An antibody Fv against a Streptomyces barrel-like domain

The target was an allene oxide cyclase barrel-like domain-containing protein from Streptomyces, possibly just one domain of it. The site spanned strands, loops and a short helix.

Target sequence: MQQLTRFPVTTGSVSQGDQVVVRSVLTDEAGNTVGETHGTCTTTRGIIQPGDEEAEQCLVTYTLPGGQITVQGMYFNYLDQGPFDNAITGGTGEYKKARGWVHSDTIRTTPPVKRRFTIHLV

Starting Fv: VH: EVQLVESGGGLVQPGGSLRLSCAASGFTFSDSSSHWVRQAPGKGLEWVASIYLEEDNKYYADSVKGRFTISADTSKNTAYLQMNSLRAEDTAVYYCARYKDPDDRGTNVAFAYWGQGTLVTVSS VL: DIQMTQSPSSLSASVGDRVTITCRASQSKYSFFAWYQQKPGKAPKLLIYSSNKLQSGVPSRFSGSRSGTDFTLTISSLQPEDFATYYCQQYNLVTYTNTFGQGTKVEIK

Structure prediction before any mutation:
């Protein structure tokens, strides 16, 4: 389950500096709750004229039984919402030496919206 | 084969009520959503309401909020649109619609299945 | 609210012509786009989903594309059965709402 709150700089269009705060429940493939994500996204490329493509940067913390993993990168939320990778920037507890990336893919676009995250540790 | 059949349209006075039905076959109703789209005579398409059955979530266009209620009976494979406080501008052909089957990335948010529509006329 | 502005509202063309119809959205974030064909007295028919993917059973002369918030339906060589009204549609996965464009009527010249 994902919870989103938007903080637009201007009404009616996507603007540089717009913010979204997001919270998601993490489940395993059987549907058991295993943690949460907490994040913020800031629009870095807004729509100034027709045809422009918006972009946002996100900071996301994964709270898991063994500790936390922090992830940062660009989120591309246009249309196909194809898979993308974001860098693991650090962790706590079991993950205090974490390096790698998180692969994100949207697997359900209707309520409830679901994304699959694959954490790749090196 | 997916089939959608609307019923319940007719002539009603302003302020009146009607209940539309959409009988569905050819897919599992409990695992999907149901939608209503209307078209006023000589005008374009307007989305009206959606119900997502997994969470029983209901969503409405601003033009009908508070007056229309979407619902479903999964045992009958039937969705309903209860229309109250009808106005002249609600005059339209009402279509029920359903999303396409998901593609290889799980995307299904386009209306691939449509009924033939039922006419609602709101007139004195 | 997301606005969809479809253009042109109508056009006249001959069989064999290349036809282009455009929709502009106020934003493309968290959105999916589709194109529909509708003939008089009939229900709409899905042509294109996810902006550029062809629905099963739709002729390959139909194609869709995206550039930012601009969405384009192209008919590469217009056929007699293509004289119809075309609609774009946006689904927003944050609000779970749908918005259709105003429609484009394609008429015989």
């Amino acid at each position: 389950m994902q919870q989103l709150t938007r903080f637009p700089v201007t009404t009616g269009s996507v603007s540089q500096g717009d913010q979204v705060v997001v919270r998601s429940v993490l489940t395993d493939e059987a549907g058991n709750t295993v943690g949460e994500t907490h994040g913020t996204c800031t629009t870095t490329r807004g729509i100034i004229q027709p045809g422009d493509e918006e972009a946002e940067q996100c900071l996301v913390t994964y709270t898991l039984p063994g500790g936390q993993i922090t992830v940062q990168g660009m989120y591309f939320n246009y249309l196909d919402q194809g898979p993308f990778d974001n860098a693991i920037t650090g962790g706590t507890g079991e993950y205090k030496k974490a390096r790698g990336w998180v692969h994100s893919d949207t697997i359900r676009t209707t309520p409830p919206v679901k994304r699959r995250f694959t954490i790749h540790l090196v | 084969e997916v089939q959608l059949v609307e019923s319940g349209g007719g002539l009603v006075q302003p302020g009146g009520s009607l209940r539309l039905s959409c009988a569905a076959s050819g897919f599992t109703f409990s695992d999907s959503s149901s939608h209503w789209v209307r078209q006023a005579p000589g005008k374009g398409l307007e989305w009206v309401a959606s119900i997502y059955l997994e969470e029983d979530n209901k969503y409405y266009a601003d033009s009908v909020k508070g007056r229309f209620t979407i619902s479903a009976d999964t045992s009958k494979n039937t969705a309903y649109l209860q229309m109250n406080s009808l106005r002249a501008e609600d005059t339209a052909v009402y279509y029920c619609a359903r999303y396409k089957d998901p593609d290889d990335r799980g995307t299904n948010v386009a209306f691939a299945y449509w009924g033939q529509g039922t006419l609602v006329t709101v007139s004195s | 609210d997301i606005q969809m502005t479809q253009s042109p509202s109508s056009l006249s063309a001959s069989v064999g012509d290349r036809v282009t119809i455009t929709c502009r959205a106020s934003q493309s974030k968290y959105s999916f786009f589709a194109w529909y064909q509708q003939k008089p007295g009939k229900a709409p028919k899905l042509l294109i989903y996810s902006s550029n993917k062809l629905q099963s059973g739709v002729p390959s002369r139909f194609s869709g594309s995206r550039s930012g918030t601009d969405f384009t339906l192209t008919i590469s060589s217009l056929q007699p059965e293509d004289f119809a009204t075309y609609y774009c549609q946006q689904y927003n996965l944050v609000t779970y709402t749908n918005t259709f464009g105003q429609g484009t009527k394609v008429e015989i010249k």

Nothing here was measured: every structure, contact and ranking was a computed prediction. Numbering runs sequentially along each chain. Antibody residues carry VH or VL, and unlabelled residues belong to the target.

At the start, VH loops and CDR-L3 gathered around the stretch from Arg108 to Val113. CDR-L1 and the neighbouring VL framework faced acidic Glu53, Glu54 and Glu56, with Tyr78 close by. Each design was compared with the parent, the best design up to that point.

The first design combined VH Y52I and V109Y, and it ranked far worse. VH Tyr52 in CDR-H2 had rested against Thr110 and Pro111, while VH Val109 in CDR-H3 only grazed Thr109 and Thr110. The mutant could not be placed on the target with confidence. Losing an aromatic face against proline, or crowding a small space with tyrosine, might each explain it.

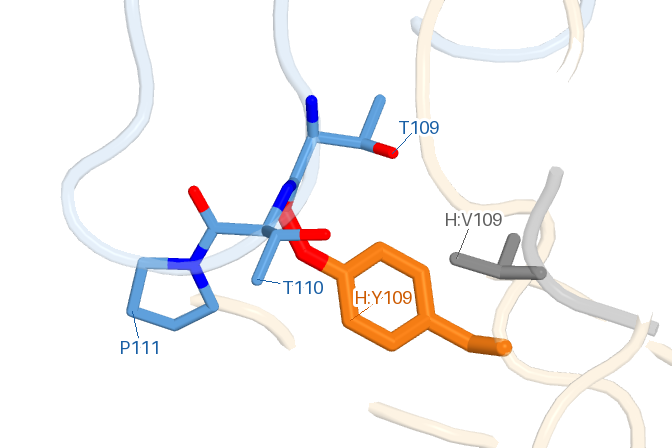
VH V109Y near Thr109, Thr110 and Pro111, with the old side chain gray, the new one orange and target residues blue. The close-ups each come from a single predicted structure, whose polar contacts are dashed; the text counts only contacts that most of the models share.

With VH E54D, VH R105D and VL Y96F, the ranking held level. The shorter VH Asp54 kept the salt bridge to Arg108 but no longer reached Pro112. Reversing the charge at VH 105 removed a bridge to Asp105, suggesting that this pair was dispensable. VL Phe96 in CDR-L3 covered Pro111 and Val113 as tyrosine had. The parent stayed.

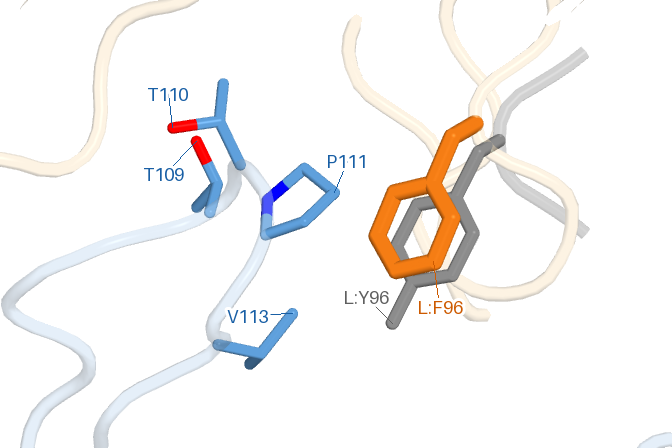
VL Y96F beside Thr109, Thr110, Pro111 and Val113.

VH Y59R, in CDR-H2, ranked better and became the parent. The tyrosine had leaned on Pro111, whereas the arginine found no lasting partner. VH Glu55 and VH Asn57 now met that proline, and VL Gln27 left Val14. The loop may have settled differently, but the contacts offered no clear explanation.

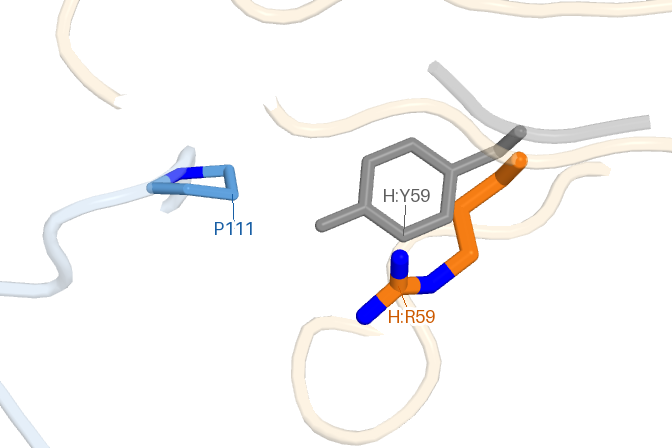
VH Y59R next to Pro111.

Pairing VH D31E with VL Y96M gave a worse ranking and was dropped. Neither acid at VH 31, in CDR-H1, engaged the target steadily. VL Met96 kept Pro111 but lost Val113, and VL Tyr91 lost its hydrogen bond to the Thr109 backbone, although VH Asn108 gained bonds to that residue. A flexible chain may span this patch less well than a ring.

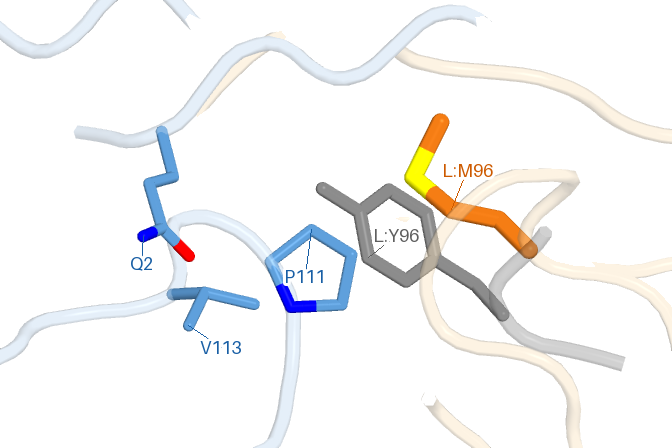
VL Y96M with Gln2, Pro111 and Val113.

VL L93W and V94I, neighbours in CDR-L3, ranked about even with the parent and were not kept. The tryptophan extended leucine's contact with Val113 to Asn77 and Thr109, while isoleucine sat on Leu4 as valine had. There was room for larger side chains, without evident benefit.

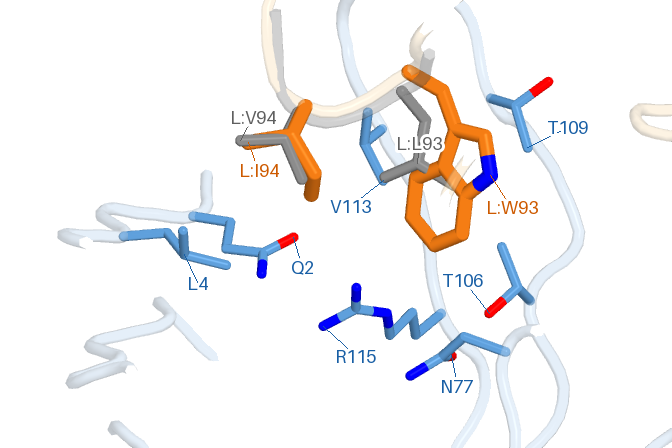
VL L93W and V94I among Leu4, Asn77, Thr109 and Val113.

Next came VH R105P with VL S51A, which ranked worse. Proline gave up the Asp105 salt bridge, and alanine in CDR-L2 lost serine's faint touch on Asp80. VH Asp103 picked up a bridge to Arg108, but the VH Gly106 backbone let go of Thr109. Since losing the Asp105 bridge had been tolerated earlier, proline's constraint on the loop was a likelier cause, though the alanine could have contributed.

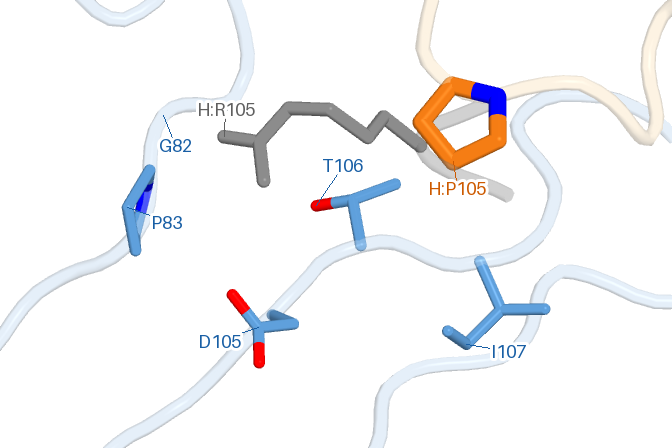
VH R105P near Asp105, Thr106 and Ile107.

VL K29M, alone in CDR-L1, left the ranking essentially unchanged, and the parent stood. Lysine had formed a salt bridge with Glu56 and hydrogen bonds with Thr43 and Glu54. Methionine merely brushed Val14 and Tyr78, while VL Tyr30 moved against Tyr78. Polar contacts cost the removal of water, so lysine's network may have been worth less than it appeared.

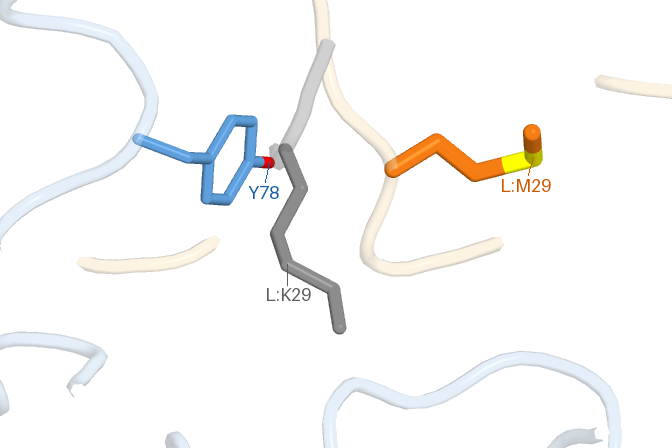
VL K29M near Tyr78, with the old binder laid onto the new pose.

The design carrying VL N92D and L93W ranked better, and both mutations went forward. VL Asn92 had lacked a steady partner, but aspartate formed a salt bridge with Arg6. Tryptophan added Thr109 to leucine's Val113 contact, and VH Gly106 paired its backbone with Ile107. Because tryptophan had brought no gain alongside VL V94I, the new charge pair was a plausible contributor, though it was never tested alone.

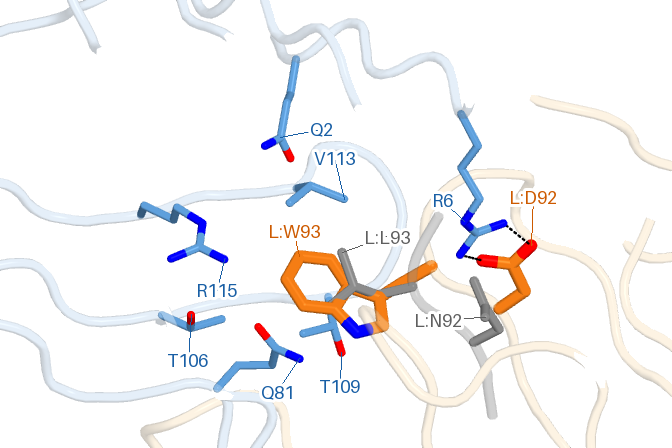
VL N92D and L93W with Arg6, Thr109 and Val113.

A worse ranking followed VH R105W with VL K29H, so neither was retained. In this parent VH Arg105 only skimmed the target, and tryptophan did likewise around Thr106 to Arg108. VL His29 still lay against Glu54, Glu56 and Asn77, but a hydrogen bond to Glu56 replaced lysine's salt bridges to both glutamates. Lost charge was an incomplete explanation, since neutral methionine had been tolerated.

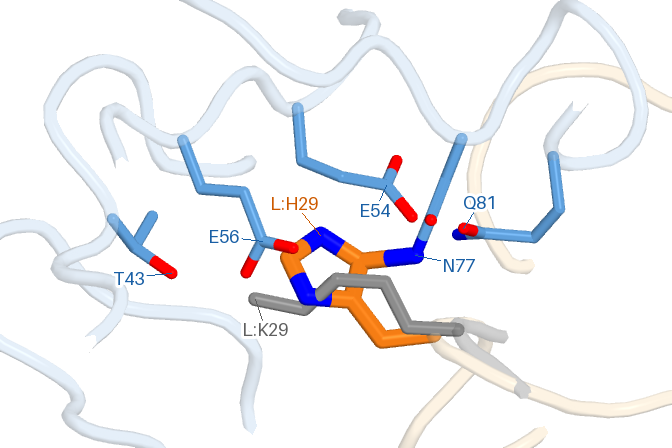
VL K29H among Thr43, Glu54, Glu56 and Asn77.

VL F32T together with Y96F ranked better, making a new parent. In CDR-L1, VL Phe32 had pressed on Thr109, whereas the small threonine just reached Leu79. VL Phe96 preserved the Pro111 and Val113 contacts. Meanwhile VH Gly106 formed a backbone hydrogen bond with Thr109, and VH Thr107 met Thr106. Removing the ring at VL 32 perhaps let CDR-H3 settle closer, but the two mutations were not separated.

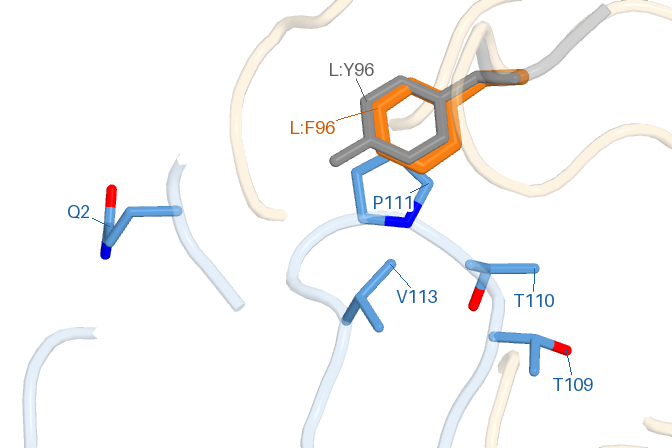
VL Y96F with Gln2, Thr109, Pro111 and Val113.

Three VL mutations, T32S, D92S and W93F, ranked far worse and were discarded. The serines lost the light touch on Leu79 and the Arg6 salt bridge, respectively. Phenylalanine retained only Thr109 from a tryptophan footprint that had included Met1, Thr106 and Val113. VL Lys29 and VL Tyr30 also came away from Tyr78. Shedding charge and surface together probably did the damage.

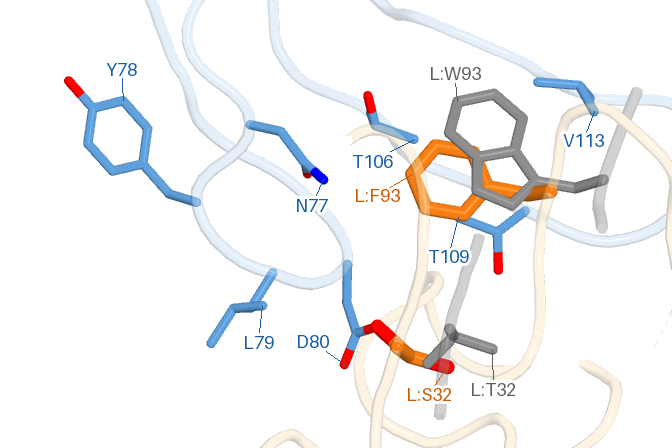
VL W93F and T32S near Leu79, Thr106, Thr109 and Val113.

Within CDR-H3, VH D104Q, T107A and V109W ranked worse than the parent. VH Thr107 had nestled among Leu79, Thr106, Ile107 and Thr109, and alanine held none of them. VH Gln104, replacing an unengaged aspartate, only grazed Ile107, and VH Trp109 made little more use of the surface than valine. The backbone bond from VH Gly106 to Thr109 disappeared too. Loss of the threonine's packing seemed the simplest reading.

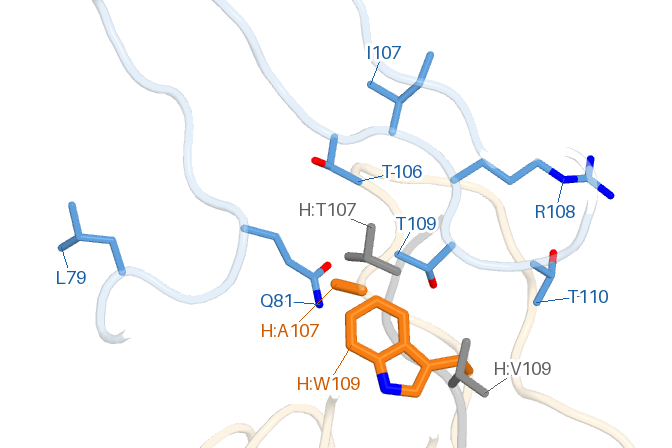
VH T107A and V109W beside Leu79 and the stretch from Thr106 to Thr110.

For VL K29R with F96L, the ranking was far worse. Arginine kept the Glu56 salt bridge and added one to Asp18, but abandoned lysine's packing on Glu54, Glu56 and Tyr78. Leucine, like methionine before it at VL 96, held Pro111 and missed Val113. VH Gly106 again lost Thr109. Extra charge pairing apparently could not offset the poorer fit, and the parent remained.

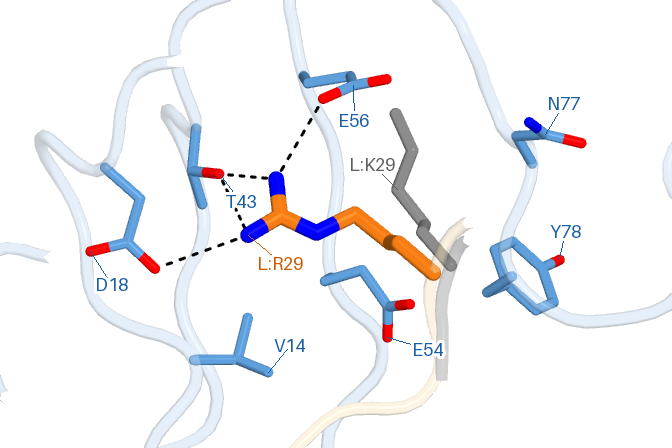
VL K29R among Asp18, Thr43, Glu54, Glu56 and Tyr78.

On its own, VH G106S ranked much the same as the parent and was set aside. Serine retained glycine's backbone pairing with Thr109, extended it to Ile107 and rested against Arg108. Elsewhere VL Lys29 slipped off Tyr78, so gains and losses may have cancelled.

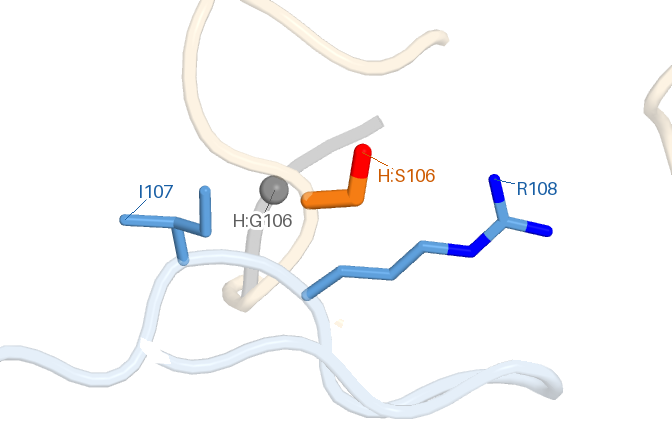
VH G106S beside Ile107 and Arg108.

Combining VH R59Y, VH G106S and VL K29M produced a design that ranked better and replaced the parent. The restored VH Tyr59 returned to Pro111, which arginine had left alone, and VH Ser106 again paired with Ile107 and Thr109. VL Met29 gave up the Glu56 salt bridge but lay along Glu54 to Glu56 and Phe76 to Tyr78, far more engaged than before. Neither serine nor methionine had helped singly, and arginine had once outranked tyrosine, so the benefit seemed to depend on context.

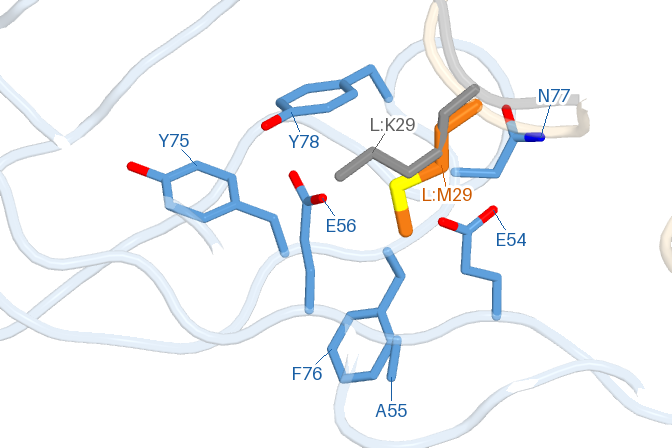
VL K29M against Glu54, Ala55, Glu56, Phe76, Asn77 and Tyr78.

That design was the best overall, ranking far better than the start, with a confidently predicted interface. It carried VH G106S and VL K29M, F32T, N92D, L93W and Y96F.

Final Fv: VH: EVQLVESGGGLVQPGGSLRLSCAASGFTFSDSSSHWVRQAPGKGLEWVASIYLEEDNKYYADSVKGRFTISADTSKNTAYLQMNSLRAEDTAVYYCARYKDPDDRSTNVAFAYWGQGTLVTVSS VL: DIQMTQSPSSLSASVGDRVTITCRASQSMYSTFAWYQQKPGKAPKLLIYSSNKLQSGVPSRFSGSRSGTDFTLTISSLQPEDFATYYCQQYDWVTFTNTFGQGTKVEIK

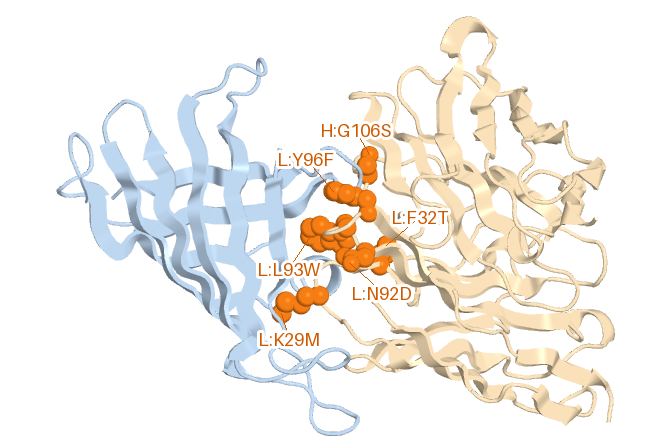
The final complex, target pale blue and binder pale orange, with side chains that differ from the start as orange spheres.

The predictions favored close coverage of the target from Thr106 to Val113. That meant aromatic rings at VH 52 and VL 96 against Pro111, tryptophan at VL 93 across Thr109 and Val113, and threonine at VH 107. It also meant a small residue at VH 106 pairing backbone to backbone, with compact threonine at VL 32. Acids at VL 92 and VH 54 complemented Arg6 and Arg108. At VL 29, unbranched lysine or methionine suited the surface between Glu54 and Tyr78, while the preference at VH 59 varied with its surroundings.

The predictions disfavored designs with aliphatic replacements at VL 96 or VH 52, bulky aromatics at VH 109, proline or tryptophan at VH 105, or histidine or arginine at VL 29. They also disfavored trimming VL 92, VL 93 or VH 107. All of these came bundled with other mutations, so each remained a caution rather than an isolated effect.